A protein surface that mixes nonpolar side chains with charged and polar groups poses a chemical problem: a binder has to shield the greasy parts from water while leaving the polar parts either solvated or paired with a suitable partner. The target here, the bacterial RelE-family toxin of a toxin-antitoxin system, presents such a mixture across its helices, strands and loops. The binder is a helical minibinder of 89 residues. Nothing here is measured in an experiment; all structures and effects on binding are predicted by computation.

Target sequence: MKFVLARTKKFKKSFKKLHLKDKDEAIYIDVVSKLLNGIPLDKKYKDHLLKGNTEQYKECHLKPDLLLIYRLHKNEVQLIDIGSHSELFE

Starting binder sequence: MSIEEIMKMSPKELAKEVKKRFKDVLEGKVEGKKLQKKAIKLFKDSIKALGKGDLKKAMKLVRKAKKEAKTPSMSLVLSHYEIIVSIKQ

Predicted structure:
Amino acid sequence: MKFVLARTKKFKKSFKKLHLKDKDEAIYIDVVSKLLNGIPLDKKYKDHLLKGNTEQYKECHLKPDLLLIYRLHKNEVQLIDIGSHSELFE
Amino acid sequence: MSIEEIMKMSPKELAKEVKKRFKDVLEGKVEGKKLQKKAIKLFKDSIKALGKGDLKKAMKLVRKAKKEAKTPSMSLVLSHYEIIVSIKQ
């Protein structure tokens, strides 16, 4: 199963502000590559549907406090936002 | 190659580094190489567009290459490259 990458304007802004270290960069690339190919994420990434909506937004934990908000829609992996829990949900 | 390095490289420099990183794939050293000729051609065309700084064309061409990929390994390579291009946008 193959998806194409899409990113929101909000994601691009948030991503540019991040100061990812080399290990975090590798995690980002690995996780997004797996999403683009329909490969299940390792359970340590705690991939799950965000509760309380029908839009099918999902969250995974790249690290304990680095979250990726995304959506699988049509043939796209849509990257919605990225950041700490407080940055995303406060 | 790190995200900071990708952001700092000129389009021409990045295309050179991508060619180096994916050299074996670009030379056809892949599973099912006869079936992968079209995907590899589109991949090369995408890198050429990247080197000229045409990020829209580079993204369009890698998406076409992914449609032509015939193995999971080719799809993963092209997805990794797609992410690299996305970092420049």

Each mutant is compared with the parent sequence, meaning the best design up to that point. The first parent sequence is the starting design, which cannot be placed on the target with any confidence.

## Mutant 1: K66Q

K66Q, in helix 4 of the binder, ranks worse than the parent sequence. The mutation replaces a long, positively charged side chain with a shorter, neutral amide. Neither version has a dependable position on the target, so no particular contact can be blamed. The parent sequence keeps K66.

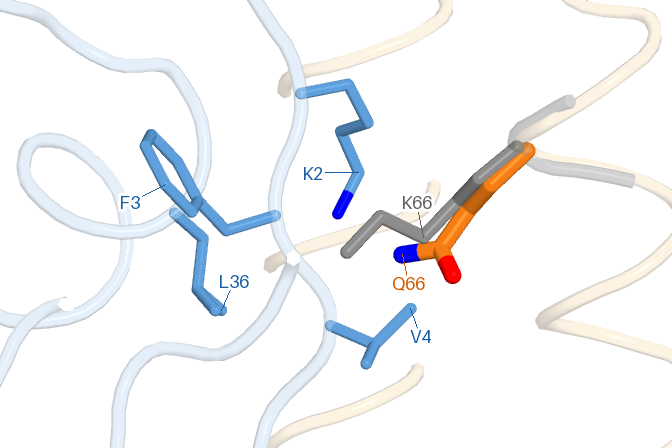
The binder mutation K66Q, with the old side chain in gray, the new one in orange, and target residues K2, F3, V4 and L36 in blue. In every panel, a dashed line is a polar contact in that particular model; a bond that most other predictions lack is treated as absent in the text.

## Mutant 2: I83Y

The predicted effect of I83Y, in binder helix 5, is negative. Tyrosine puts a large aromatic ring and a hydroxyl where there was a branched hydrocarbon. The binding mode remains uncertain, so the structures cannot say whether size or polarity is the trouble, and the mutation is dropped.

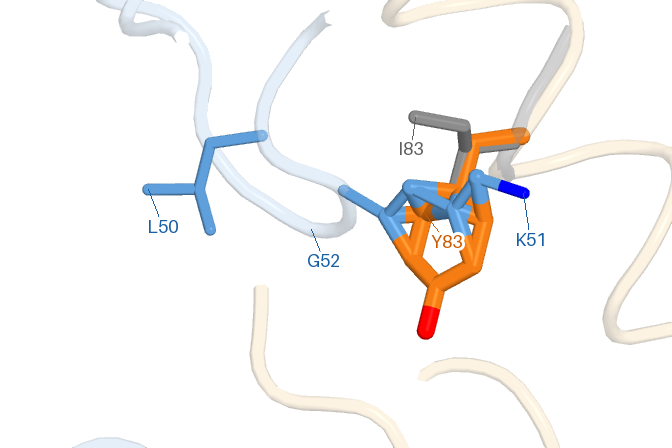
I83Y with target residues L50, K51 and G52, the old binder superimposed on the new pose.

## Mutant 3: E82R

E82R, one position earlier in helix 5, ranks worse. It reverses a charge, exchanging a carboxylate for a guanidinium group on a longer side chain. Added positive charge might be unwelcome near such a lysine-rich target, but with no reliable arrangement of the two proteins this is only a guess. E82 stays.

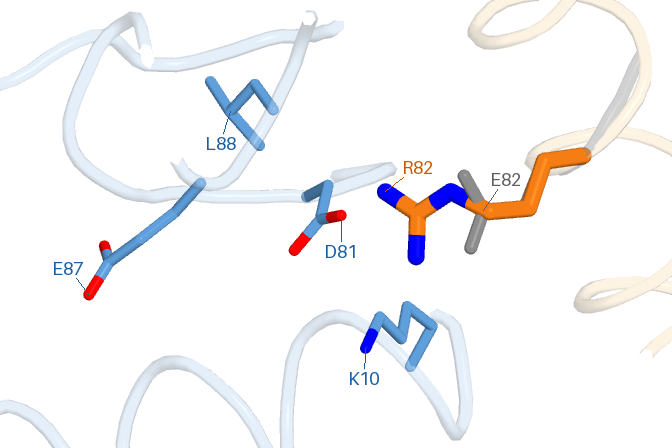
E82R with target residues K10, D81, E87 and L88, the old binder overlaid on the new pose.

## Mutant 4: I83V

With I83V in helix 5, the design ranks far better. The binder now takes up a well-defined position, in which V83 rests against Y28, I29 and V32 on a helix of the target. These residues form a hydrophobic patch, a natural partner for a small nonpolar side chain.

Valine is branched like isoleucine but one carbon smaller. Since the bulkier tyrosine ranks below isoleucine and valine ranks far above it, a reasonable inference is that space here is tight, and that a compact residue lets the helices approach each other. I83V enters the parent sequence.

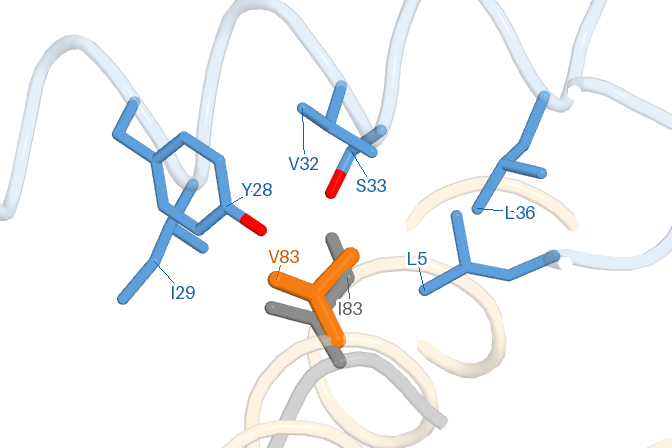
I83V among target residues L5, Y28, I29, V32, S33 and L36.

## Mutant 5: L76M

L76M, near the start of helix 5, has a positive predicted effect. The leucine touches only S33 of the target, whereas methionine keeps that contact and extends to K34, N37 and I39. Its unbranched, flexible side chain probably suits this spot because it can follow the surface where the target helix gives way to a loop. L76M is carried forward alongside I83V.

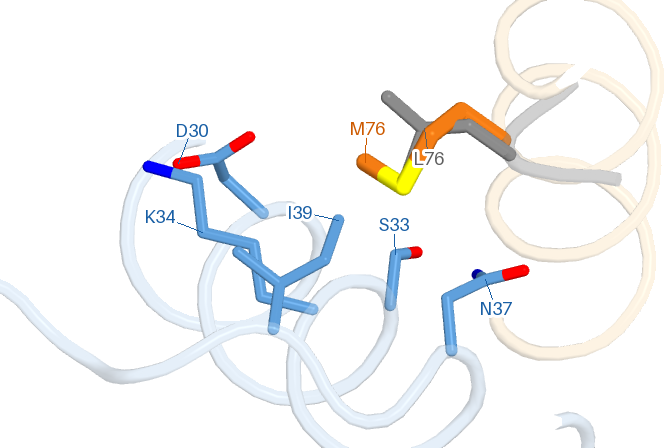
L76M beside target residues D30, S33, K34, N37 and I39.

## Mutant 6: K88Y

K88Y, at the far end of helix 5, leaves the ranking about where it was. Neither lysine nor tyrosine makes lasting contact with the target. Elsewhere, binder I87 gains contact with target Y28 and I29, while binder R21 loses its salt bridge to target E25. These shifts may offset each other, and the mutation is not kept.

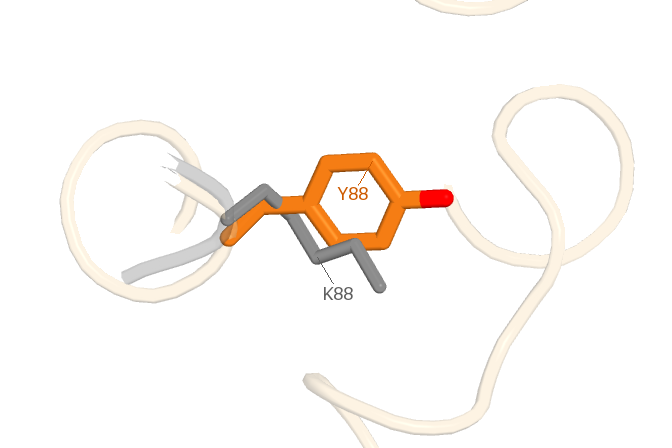
K88Y on the binder, with no target residue near enough to show.

## Mutant 7: S79T

The predicted effect of S79T, in the middle of helix 5, is strongly negative. The local contacts do not explain it, since serine and threonine both lie against target S33 and L36 and hydrogen-bond to N37.

The losses appear on binder helix 4, where R63 no longer touches target V4 and K66 gives up its hydrogen bond to the backbone of target F3. Threonine's extra methyl group may act as a wedge, shifting the binder enough to disturb the neighboring helix. The parent sequence retains serine.

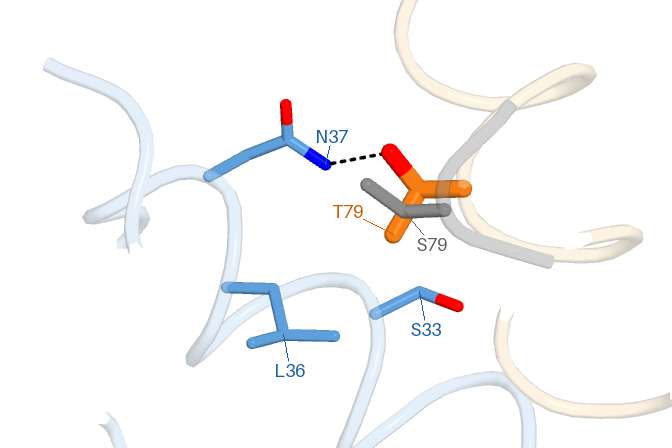
S79T next to target residues S33, L36 and N37.

## Mutant 8: R63E

R63E, in helix 4, ranks about level with the parent sequence. Arginine leans on V4 in a target strand and donates a hydrogen bond to the backbone of L5. Glutamate preserves the contact with V4, but its carboxylate cannot serve as that donor. The result suggests that neither the hydrogen bond nor the positive charge is essential here. With nothing gained, R63 remains.

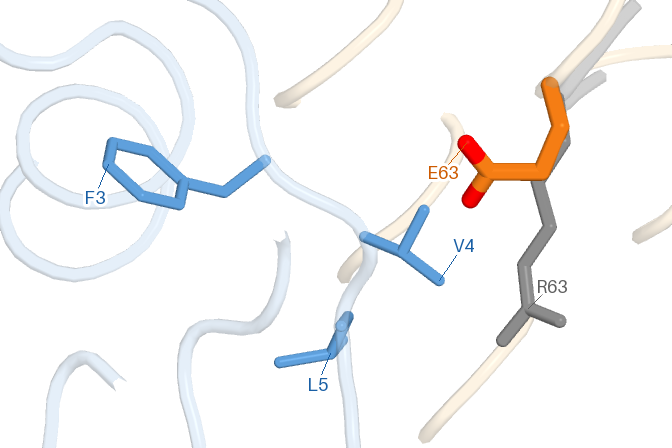
R63E alongside target residues F3, V4 and L5.

## Mutant 9: E82V

For E82V in helix 5, the predicted effect is neutral. Glutamate's hydrogen bond to the backbone of target L5 gives way to nonpolar contact between valine and the same residue. Binder R63 also loses its hydrogen bond to that backbone. The new packing may roughly repay the lost polar interactions, and the parent sequence is unchanged.

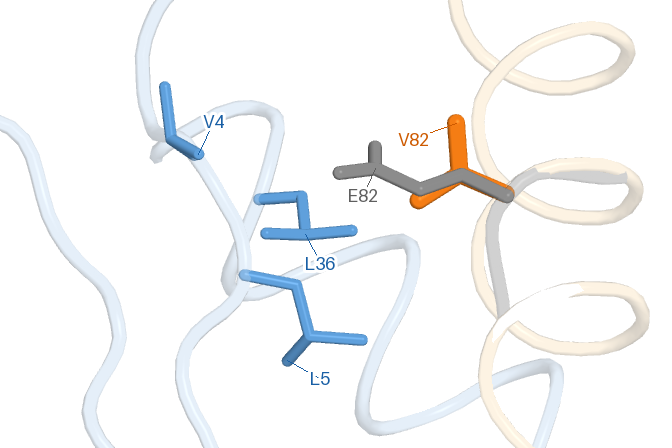
E82V near target residues V4, L5 and L36.

## Mutant 10: H80Q

H80Q, in helix 5, ranks better. Histidine lies against target I29 and S33, and its backbone hydrogen-bonds to S33. Glutamine keeps the I29 contact and the backbone bond but no longer packs against S33. Farther away, binder E4 meets target H19 and binder I87 meets target Y28, while binder M7 parts from target K16.

A flexible amide may fit this partly polar stretch of helix more easily than a rigid ring, letting the rest of the binder settle. A residue can thus touch less of the target and still improve the prediction. H80Q joins L76M+I83V in the parent sequence.

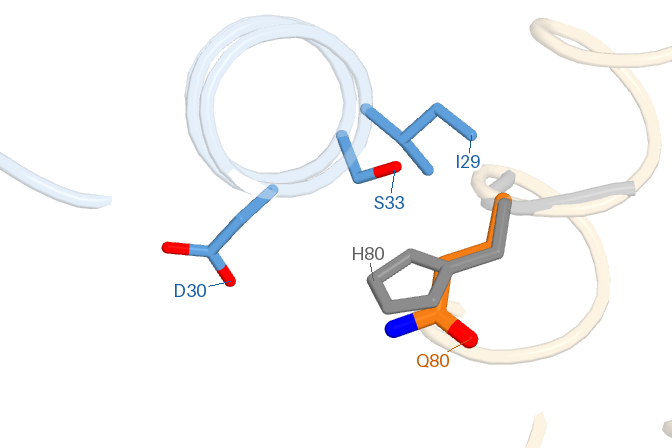
H80Q with target residues I29, D30 and S33.

## Mutant 11: A15L

In helix 2, A15L gives a positive predicted effect. Neither alanine nor leucine engages the target steadily, so the benefit is presumably indirect. The contacts that change belong to binder helix 1: I6 comes against target E25, while I3 leaves target Y28 and E4 leaves target H19.

The larger leucine could alter how the binder's own helices pack together, although the interface contacts alone do not account for the improvement. The parent sequence becomes A15L+L76M+H80Q+I83V.

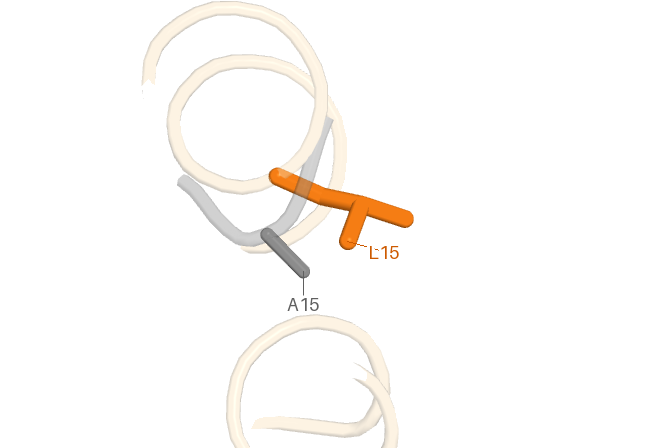
A15L on the binder, with no target residue within drawing distance.

## Mutant 12: K66Q

K66Q, now made in helix 4 of the updated parent sequence, ranks worse. This time there are contacts to compare. Both residues hydrogen-bond to target K2 through their own backbone, but only lysine also bonds to the backbone of target F3. In the mutant, binder E82 additionally loses both its hydrogen bond and its packing with target L5.

Lysine's reach and charged tip probably help hold the target's N-terminal segment against the binder, a job the shorter glutamine seems to do less well. K66 is retained.

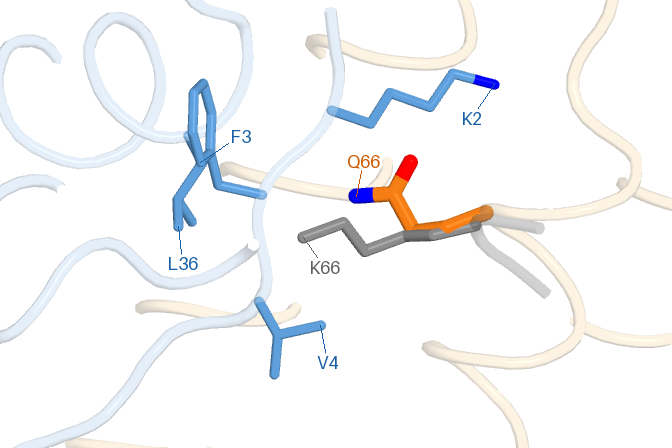
K66Q beside target residues K2, F3, V4 and L36.

## Mutant 13: K12E

K12E, in helix 2, makes no appreciable difference to the ranking. Neither side chain has a persistent partner on the target, which likely explains why even a charge reversal is tolerated. The mutation is set aside.

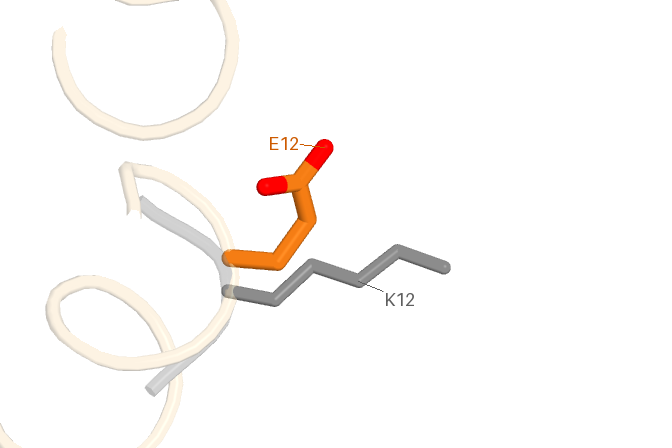
K12E on the binder, with no target residue close enough to appear.

## Mutant 14: S79T

Made in helix 5 of the current parent sequence, S79T ranks far worse. Threonine again reproduces serine's contacts with target S33, L36 and N37, and binder R63 again separates from target V4. This time binder E82 also loses its packing and hydrogen bond with target L5.

In both backgrounds, then, an added methyl group facing the target helix comes with losses along the target strand. The repetition supports the inference that position 79 has little room to spare, and serine stays.

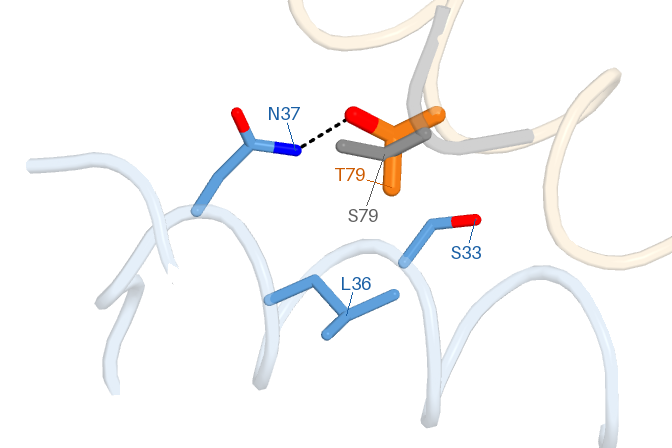
S79T with target residues S33, L36 and N37.

## Mutant 15: S75L

S75L, early in helix 5, has a negative predicted effect. Serine only grazes target K2 and N37, while leucine makes fuller contact with both. Meanwhile, the backbone of binder Q80 loses its hydrogen bond to target S33.

Covering polar residues with a bulky hydrocarbon can strip away their water without offering a replacement partner, and it may also nudge helix 5 out of position. Either could explain why more contact does not help here. The mutation is discarded.

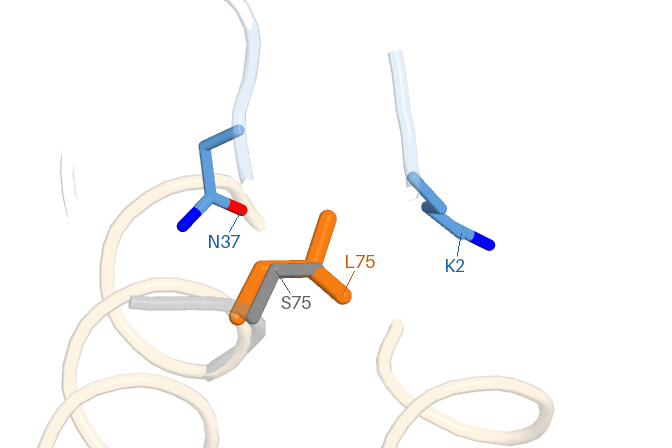
S75L near target residues K2 and N37.

## Mutant 16: V77I

The ranking is essentially unchanged by V77I. Although this position lies in helix 5 directly after M76, neither valine nor isoleucine stays in contact with the target. The extra carbon appears to be accommodated without benefit, so V77 remains.

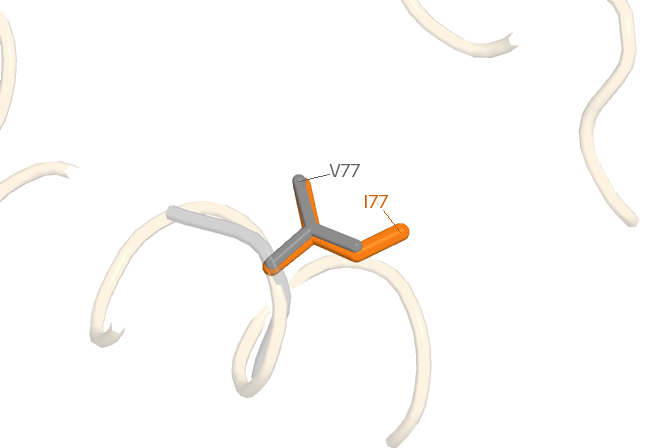
V77I on the binder, with no target residue near enough to be drawn.

## The resulting design

The best design overall is A15L+L76M+H80Q+I83V. It ranks far better than the starting design, and its interface is predicted with confidence.

Final binder sequence: MSIEEIMKMSPKELLKEVKKRFKDVLEGKVEGKKLQKKAIKLFKDSIKALGKGDLKKAMKLVRKAKKEAKTPSMSMVLSQYEVIVSIKQ

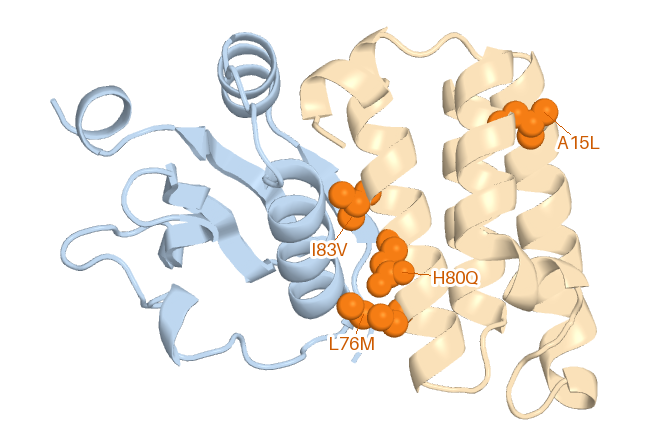
The whole final complex, with the target in pale blue, the binder in pale orange and the side chains that differ from the start as orange spheres.

## What this target wants from a binder

The predictions favor a binder helix fitted closely against the target helix that carries Y28 through N37. Binder position 83 does best with a compact hydrophobic valine against target Y28, I29 and V32. Position 79 favors a small serine that hydrogen-bonds to target N37. Flexible side chains are preferred nearby, with glutamine at 80 against target I29 and methionine at 76, which in the final model lies on target S33 and K34. Binder I84 and I87 extend the nonpolar surface toward target I29, Y28 and F15, though neither is tested by mutation.

The target's N-terminal segment forms the next part of the modelled interface. Lysine is favored over glutamine at binder position 66, where it reaches the backbone of target F3. Positions 63 and 82 are more forgiving, accepting glutamate and valine respectively, which still touch target V4 and L5. At the other end of the site, binder I3, I6 and M7 cover target F15, L20 and E25, and binder R21 pairs with E25, but their individual importance is untested. Away from the interface, leucine is preferred to alanine at binder position 15.

The predictions argue most strongly against added bulk at the center of the interface, whether threonine at 79 or isoleucine or tyrosine at 83. They also disfavor leucine at 75, beside polar target residues, and arginine at 82, although that is tried only in the starting design. Overall, they reward side chains whose size and polarity match the local surface more than those that simply touch more of it.